# A nanobody against a dCMP deaminase

The starting design was a nanobody of 125 residues, modelled against a zinc-binding CMP/dCMP deaminase from an unclassified member of the Armatimonadota. All structures and outcomes here were computed, with effects on binding predicted from the scores of modelled interfaces rather than measured.

Target sequence: MKPSWDTYFIRMAHLAATRSTCLRRKVGAIIVKDQMVLSTGYNDTPRGVKNCGEGGCARCASDTPSGTSHDTCLCIHAEMNCVIQAAYHGVSVAGGTIYCTYLPCLNCAKTLLNVGIKRIVFEGHYPDPLSLELLTNANVELVRYAGEEVPT

Starting nanobody: QVQLVESGGGVVQPGRSLRLSCAASGSTFNIVMVGWYRQAPGKQRELVASILTGSGKTNYADSVKGRFTISRDNSKNTMYLQMNSLKPEDTAVYYCYAVKDNPRTSITYRLVRYWGQGTQVTVSS

Modelled complex:
Amino acid sequence: MKPSWDTYFIRMAHLAATRSTCLRRKVGAIIVKDQMVLSTGYNDTPRGVKNCGEGGCARCASDTPSGTSHDTCLCIHAEMNCVIQAAYHGVSVAGGTIYCTYLPCLNCAKTLLNVGIKRIVFEGHYPDPLSLELLTNANVELVRYAGEEVPT
Amino acid sequence: QVQLVESGGGVVQPGRSLRLSCAASGSTFNIVMVGWYRQAPGKQRELVASILTGSGKTNYADSVKGRFTISRDNSKNTMYLQMNSLKPEDTAVYYCYAVKDNPRTSITYRLVRYWGQGTQVTVSS
Repeated sequence: MKPSWDTYFIRMAHLAATRSTCLRRKVGAIIVKDQMVLSTGYNDTPRGVKNCGEGGCARCASDTPSGTSHDTCLCIHAEMNCVIQAAYHGVSVAGGTIYCTYLPCLNCAKTLLNVGIKRIVFEGHYPDPLSLELLTNANVELVRYAGEEVPT
Repeated sequence: QVQLVESGGGVVQPGRSLRLSCAASGSTFNIVMVGWYRQAPGKQRELVASILTGSGKTNYADSVKGRFTISRDNSKNTMYLQMNSLKPEDTAVYYCYAVKDNPRTSITYRLVRYWGQGTQVTVSS
């Protein structure tokens, strides 16, 4: 039996997450429109910088308390990298759906709204009330996926 | 399907306190966030405070930080806004809201916002 489109694409977002070397959390995202994948992303350090598995971001390798040294985090979130990859290749994501393995953070949520994402499908927890506040108050469909865990 | 009823509004002098309550009834499982907005005459509705039902993590508007405290009583499906050191600029209609995780399919949920009717708070001498 065919999986639903949401199940299919959330599984692909998990596949993208497998590229991440982040020591705290491996995150994946994909942007889809008309059942076509427009972009993929995972959390990683910038191009030309050692990845987290190579020690490229000391903040991600530490237990540094939340709210400290935000300027020292070199990792770019999966959702942001997904948008950046589309921009890098000259692909518009307006009207698209993003599939994320976690709820987008506030900064990513702002970006997703402004690039014209109309539907956000995510898994997991609500880490911050402000991101959820922004997204539920915006003209975007916010959907939590609670299906079976995706095979790794 | 979720009904929200505010109470505790009224008229108070500057520097005094009020406690607002918001009682939720109906289909209240899967409420994931609750909070308060306010609207003063001639102004846009603004966020005051919110709290995640799972972690209890909060967010406050800068104008109320240190004076207002949001809290919940899970056993009563009720949330509260304790408003201390009230100022005339806190005069507004206060609305509670809830974000609920509504079933969309067997494996997906749509996040939907519900509003209360509002309660008037007036701070004047």

Residues are numbered sequentially along each chain, without an antibody numbering scheme. The nanobody's CDR3 lay along the target's strand E141–Y145 and the loop after it, pairing backbones through I107, Y109 and L111. CDR1 and CDR2 covered the target from Y126 to the neighbouring helix, where target E133 met the binder's Y37, Y97 and R113. Each variant was made from the running best, initially this design, and compared with it.

## 1. L111E

The binder's L111, in CDR3, rested against target F122, Y126 and L142 and formed a backbone hydrogen bond with L142. With glutamate there, the variant was far inferior by the score and was discarded.

No reliable pose emerged. The likely cause was the cost of stripping water from a carboxylate and placing it among largely nonpolar side chains.

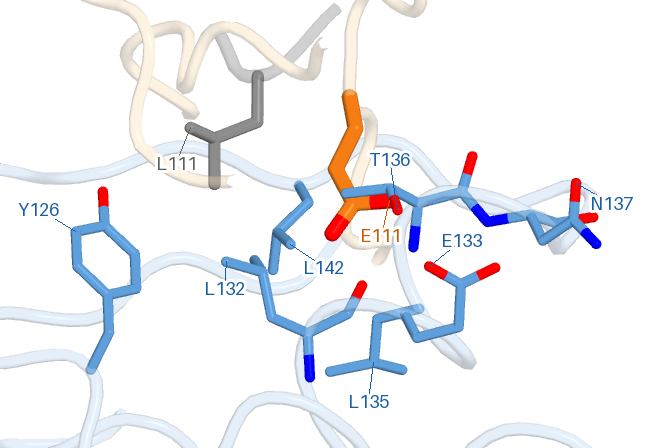
L111E, laid onto the earlier design's pose near target Y126, L132 and L142, with the old side chain gray, the new one orange and target residues blue. Only one of the repeated predictions is pictured each time, with dashes for its possible hydrogen bonds; only those that persist from model to model count as bonds in the text.

## 2. T108S and R113N

In CDR3, T108 touched target V143 and Y145, while R113 formed a salt bridge with target E133, hydrogen-bonded to its backbone and to T136, and leaned on N137. The modelled interaction got weaker, and neither substitution was kept.

S108 only grazed the strand. N113 hydrogen-bonded to the target's T136 backbone and N137 but no longer reached E133. The lost charge pair or the lost threonine methyl could have been responsible.

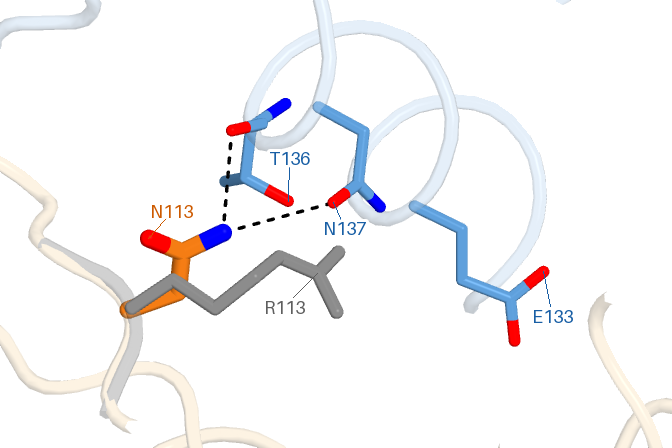
R113N beside target E133, T136 and N137.

## 3. M33E and R104I

M33 in CDR1 lay against target P129, L132 and E133. R104 in CDR3 paired with target E141 but also sat near the like-charged target R119. This variant scored as inferior and was set aside.

The binder's E33 retained P129 and L132, and I104 settled on target V143. Hydrogen bonds from binder Y37 to N137 and from Y97 to E133 disappeared. A new negative charge near target E133 may have disturbed this network, although the substitutions were not separated.

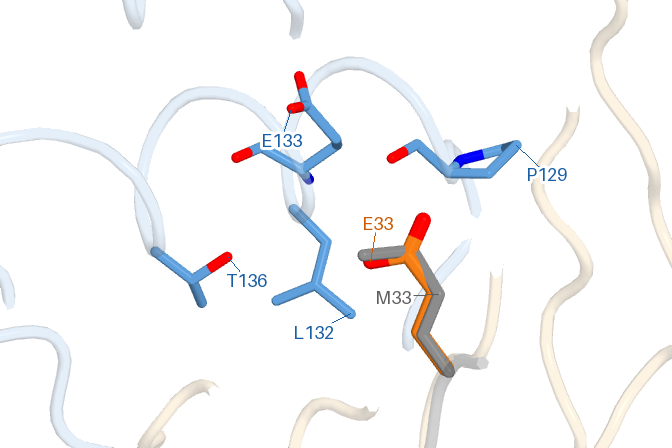
M33E with target P129, L132 and E133.

## 4. V32Q, L52W, V99I and L111Q

The binder's V32 (CDR1) touched target Y126, and L52 (CDR2) covered Y126, D128 and P129. In CDR3, V99 met T136 and L111 met F122, Y126 and L142. Together the substitutions made the modelled interaction much weaker, and all were dropped.

Q32 had no stable partner, W52 lay on target P127 and L132, and I99 added L132. Q111 kept F122 and L142, including the backbone bond. None of these positions still touched Y126, a plausible cost, as was an amide in nonpolar surroundings.

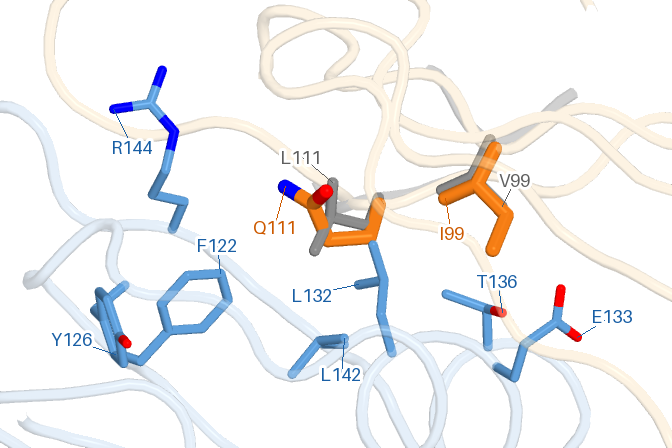
L111Q and V99I among target F122, Y126, L132, T136 and L142.

## 5. T108Q and Y109Q

The binder's T108 sat on target V143 and Y145. Its neighbour Y109 paired backbones with target R144 and lay over R144 and A146. By the score, the double glutamine variant was far inferior, leaving the running best unchanged.

Q108 hydrogen-bonded to target D6, and Q109 added a hydrogen bond to R144, but packing against Y145, R144 and A146 was lost. Exposed hydrogen bonds compete with water and probably repaid little of that loss.

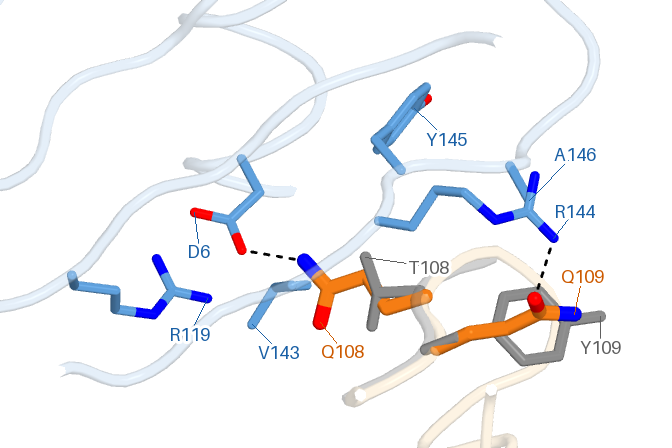
T108Q and Y109Q with target D6, V143, R144 and A146.

## 6. R104K and Y109M

The binder's R104 lay between an attractive target E141 and a repulsive R119, while Y109 covered target R144 and A146. The modelled interaction weakened, so the pair was not retained.

K104 preserved the salt bridge without the close approach to R119, and M109 preserved the tyrosine's contacts. The contacts therefore did not explain the decline.

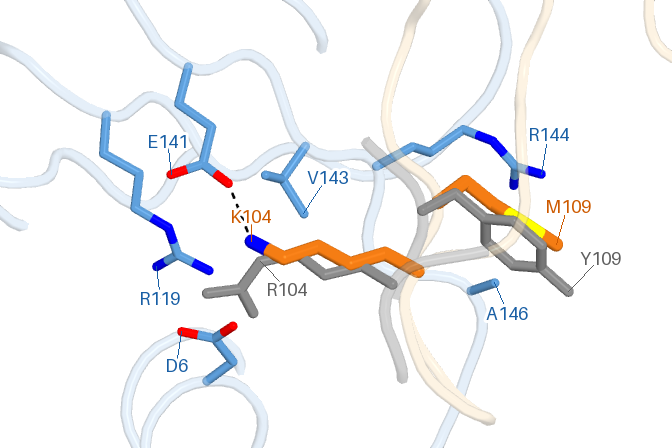
Y109M and R104K near target R119, E141, R144 and A146.

## 7. Y97H and T108V

Y97, at the base of CDR3, hydrogen-bonded to target E133, and T108 contacted target V143 and Y145. The variant was about level by the score, and the running best stood.

H97 maintained the hydrogen bond, and binder S50 supplied another to E133. V108 only brushed the strand and target D6. Retaining a donor at one position and a branched shape at the other may have made the pair tolerable.

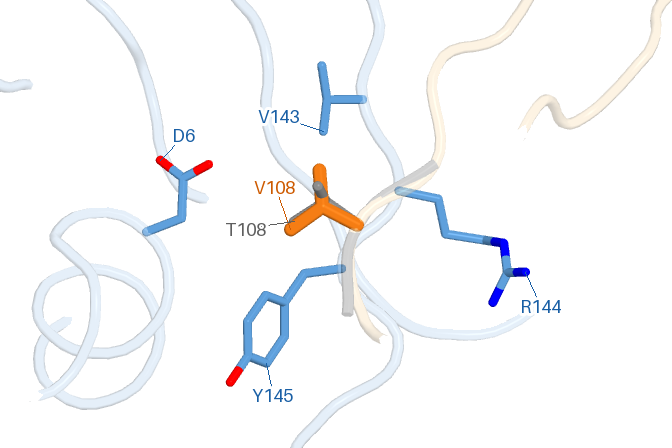
T108V near target D6, V143, R144 and Y145.

## 8. L111V

This substitution shortened the binder's leucine that touched target F122, Y126 and L142. The modelled interaction got stronger, and the variant became the running best.

V111 gave up Y126 but retained F122, L142 and the backbone bond. No added contact explained the gain. Valine favors extended backbone conformations, and its compact, nonpolar side chain may have fitted this strand pairing more comfortably.

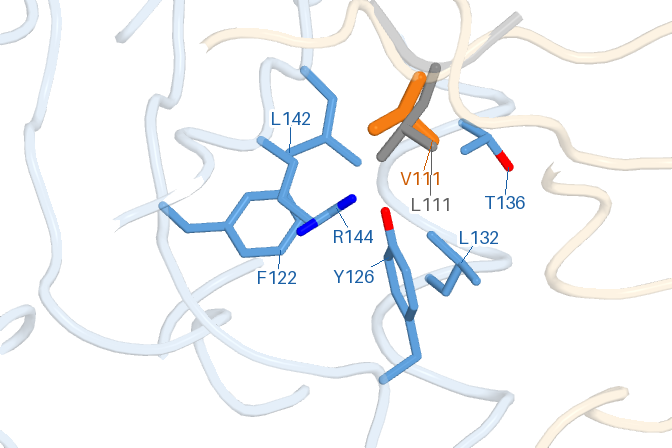
L111V among target F122, Y126, L132 and L142.

## 9. R113K

In the new running best, the binder's R113 formed a salt bridge with target E133 and hydrogen bonds with T136 and N137. Lysine left the modelled interaction essentially unchanged and was not adopted here.

K113 reproduced these contacts, suggesting that a positive charge on a long side chain mattered more than arginine's particular shape.

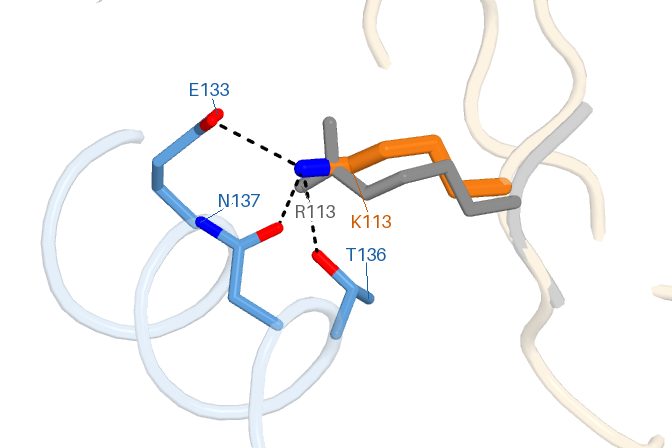
R113K with target E133, T136 and N137.

## 10. Y97I and Y109F

The binder's Y97 bonded to target E133, while Y109 lay along target R144 and A146. The variant scored about the same as the running best and did not replace it.

F109 kept the tyrosine's contacts. I97 had no lasting contact, and binder Y37 lost E133 and N137, but binder S50 and N59 now hydrogen-bonded to E133. The carboxylate apparently could exchange partners at little net cost.

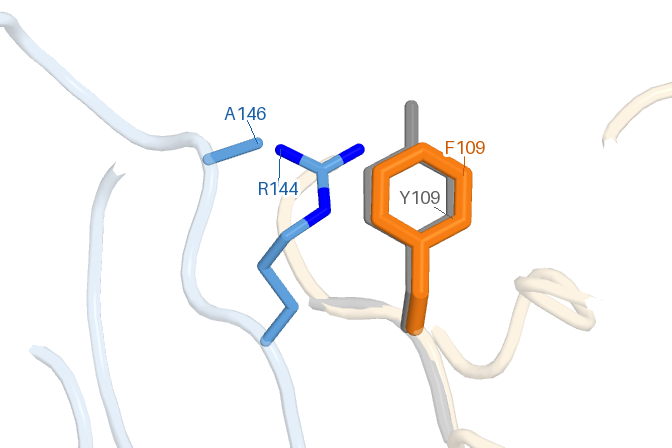
Y109F beside target R144 and A146.

## 11. K57I and Y109F

K57 in CDR2 rested on target P129, and Y109 again covered target R144 and A146. This combination was superior by the score, and both substitutions entered the running best.

I57 only skimmed target P127 and P129, while F109 preserved the existing contacts, so no new interaction accounted for the gain. Y109F had also appeared in the level variant 10, which hinted at a role for K57I, but neither was tested alone.

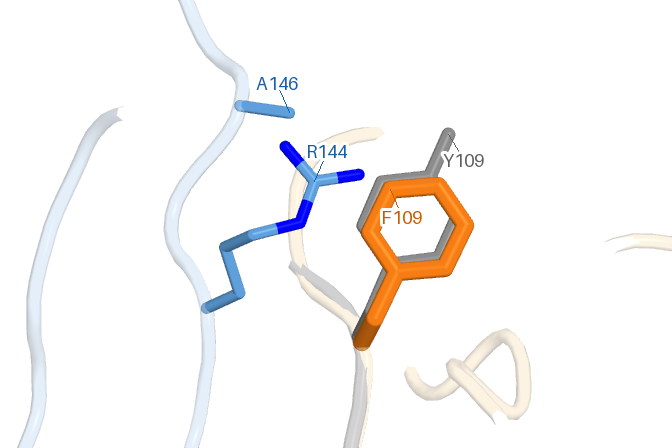
Y109F with target R144 and A146.

## 12. G54A, D101E, R104I and R113K

G54 in CDR2 had no regular target contact. In CDR3, D101 now hydrogen-bonded to target Y126 and paired with R144, R104 sat by E141 and R119, and R113 engaged E133, T136 and N137. The modelled interaction strengthened, and all four substitutions were carried forward.

A54 remained out of contact. The longer E101 kept its polar partners and added packing on target R144, which binder F109 relinquished. I104 traded the salt bridge and nearby repulsion for contact with target V143, while K113 kept its salt bridge. R113K alone had been neutral, and R104I had featured in the inferior variant 3, so the gain could not be assigned to one change.

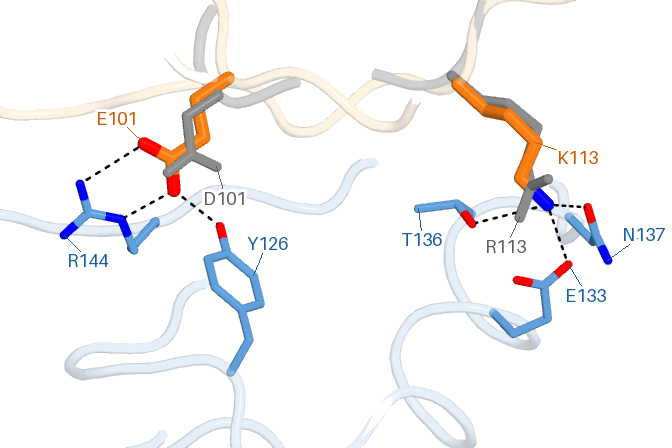
R113K and D101E with target Y126, E133, T136, N137 and R144.

## 13. K113T

The binder's K113 paired with target E133 and hydrogen-bonded to T136 and N137. With threonine, the modelled interaction became much weaker, and lysine stayed.

T113 touched target L132 and bonded to T136, but the salt bridge vanished and the pose shifted, moving binder M33 from P129, L132 and E133 to Y126. Consistent with the asparagine variant, this suggested that a long cation helped anchor the nanobody on the helix.

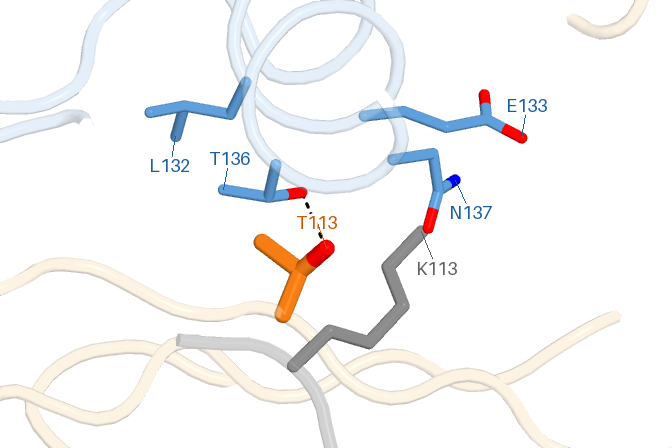
K113T near target L132, E133, T136 and N137.

## 14. E101Q, I107P, F109A and V111I

In CDR3, E101 engaged target Y126 and R144. I107, F109 and V111 paired backbones with target A146, R144 and L142 respectively, with their side chains resting on that stretch and on F122. The variant was far inferior by the score and went no further.

It yielded no dependable pose. Proline lacks a backbone NH and could have broken the pairing, while the lost charge and aromatic ring were further possible causes.

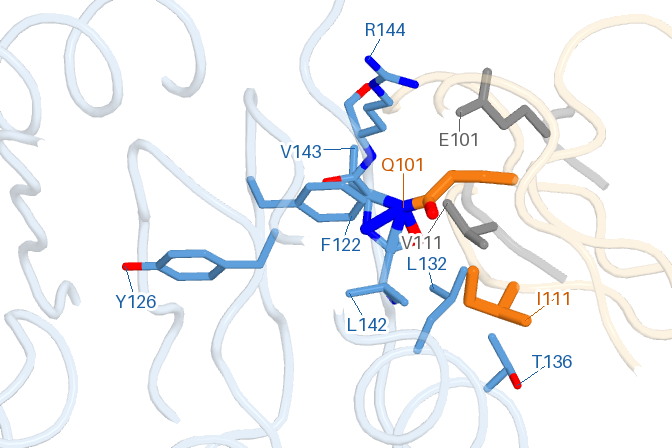
V111I and E101Q with target F122, Y126, L142 and R144.

## 15. M33V, Y97V, R110K and V111I

The binder's M33 covered target P129, L132 and E133, and Y97 bonded to E133. R110 formed a salt bridge with target E141, and V111 met F122 and L142. The modelled interaction got weaker, and the running best was retained.

V33 reached only L132, V97 lost steady contact, and K110 merely brushed E141 and L142. I111 matched the valine's contacts. Reduced coverage of the helix and the missing salt bridge were plausible, unseparated causes.

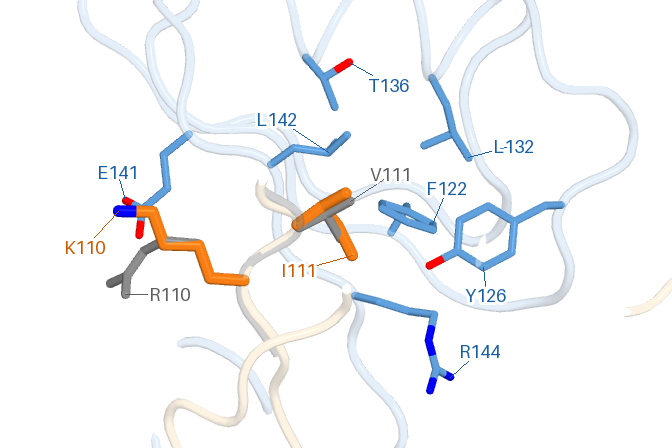
V111I and R110K near target F122, E141 and L142.

## 16. Y97F, I104L, F109Q and V111N

The binder's Y97 bonded to target E133, I104 touched V143, F109 lay on A146, and V111 met F122 and L142. The score placed this variant far below the running best, and it was rejected.

F97 barely reached E133, whereas L104 and Q109 preserved their predecessors' contacts. N111 touched target T136 instead, losing F122, L142 and the backbone bond. This fitted the poor showing of other polar residues at 111, though it did not isolate the cause.

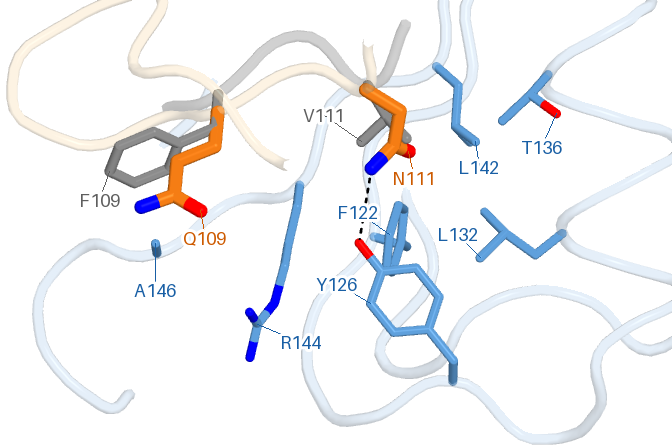
V111N and F109Q with target F122, T136, L142, R144 and A146.

## What the target asks of a binder

The best design overall was variant 12, carrying G54A, K57I, D101E, R104I, Y109F, L111V and R113K. Its predicted interface was confident, and it was far superior to the start by the score.

Final nanobody: QVQLVESGGGVVQPGRSLRLSCAASGSTFNIVMVGWYRQAPGKQRELVASILTASGITNYADSVKGRFTISRDNSKNTMYLQMNSLKPEDTAVYYCYAVKENPITSITFRVVKYWGQGTQVTVSS

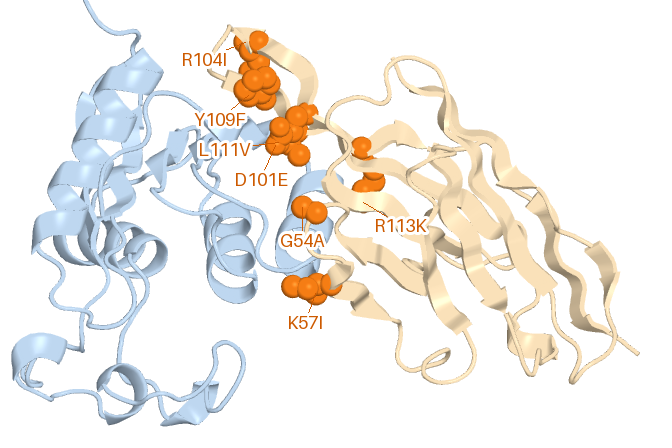
The final complex, with the target pale blue, the binder pale orange and the side chains that differ from the start as orange spheres.

The predictions favor a CDR3 that pairs backbones with target L142, R144 and A146 through binder positions 111, 109 and 107. Position 111 calls for a compact hydrophobic residue against F122 and L142, with valine preferred to leucine. Position 113 calls for lysine or arginine to reach target E133. These were the preferences best supported by single substitutions.

Combined variants point more tentatively to an aromatic ring at 109, an acid at 101 facing target R144, arginine at 110 facing E141, and methionine at 33 over the helix. Hydrogen-bond donors around E133 appear partly interchangeable. The predictions argue against charged or polar residues at 111 and short neutral ones at 113 and, less firmly, against an acid at 33, proline in the paired strand, and trading nonpolar packing for exposed hydrogen bonds.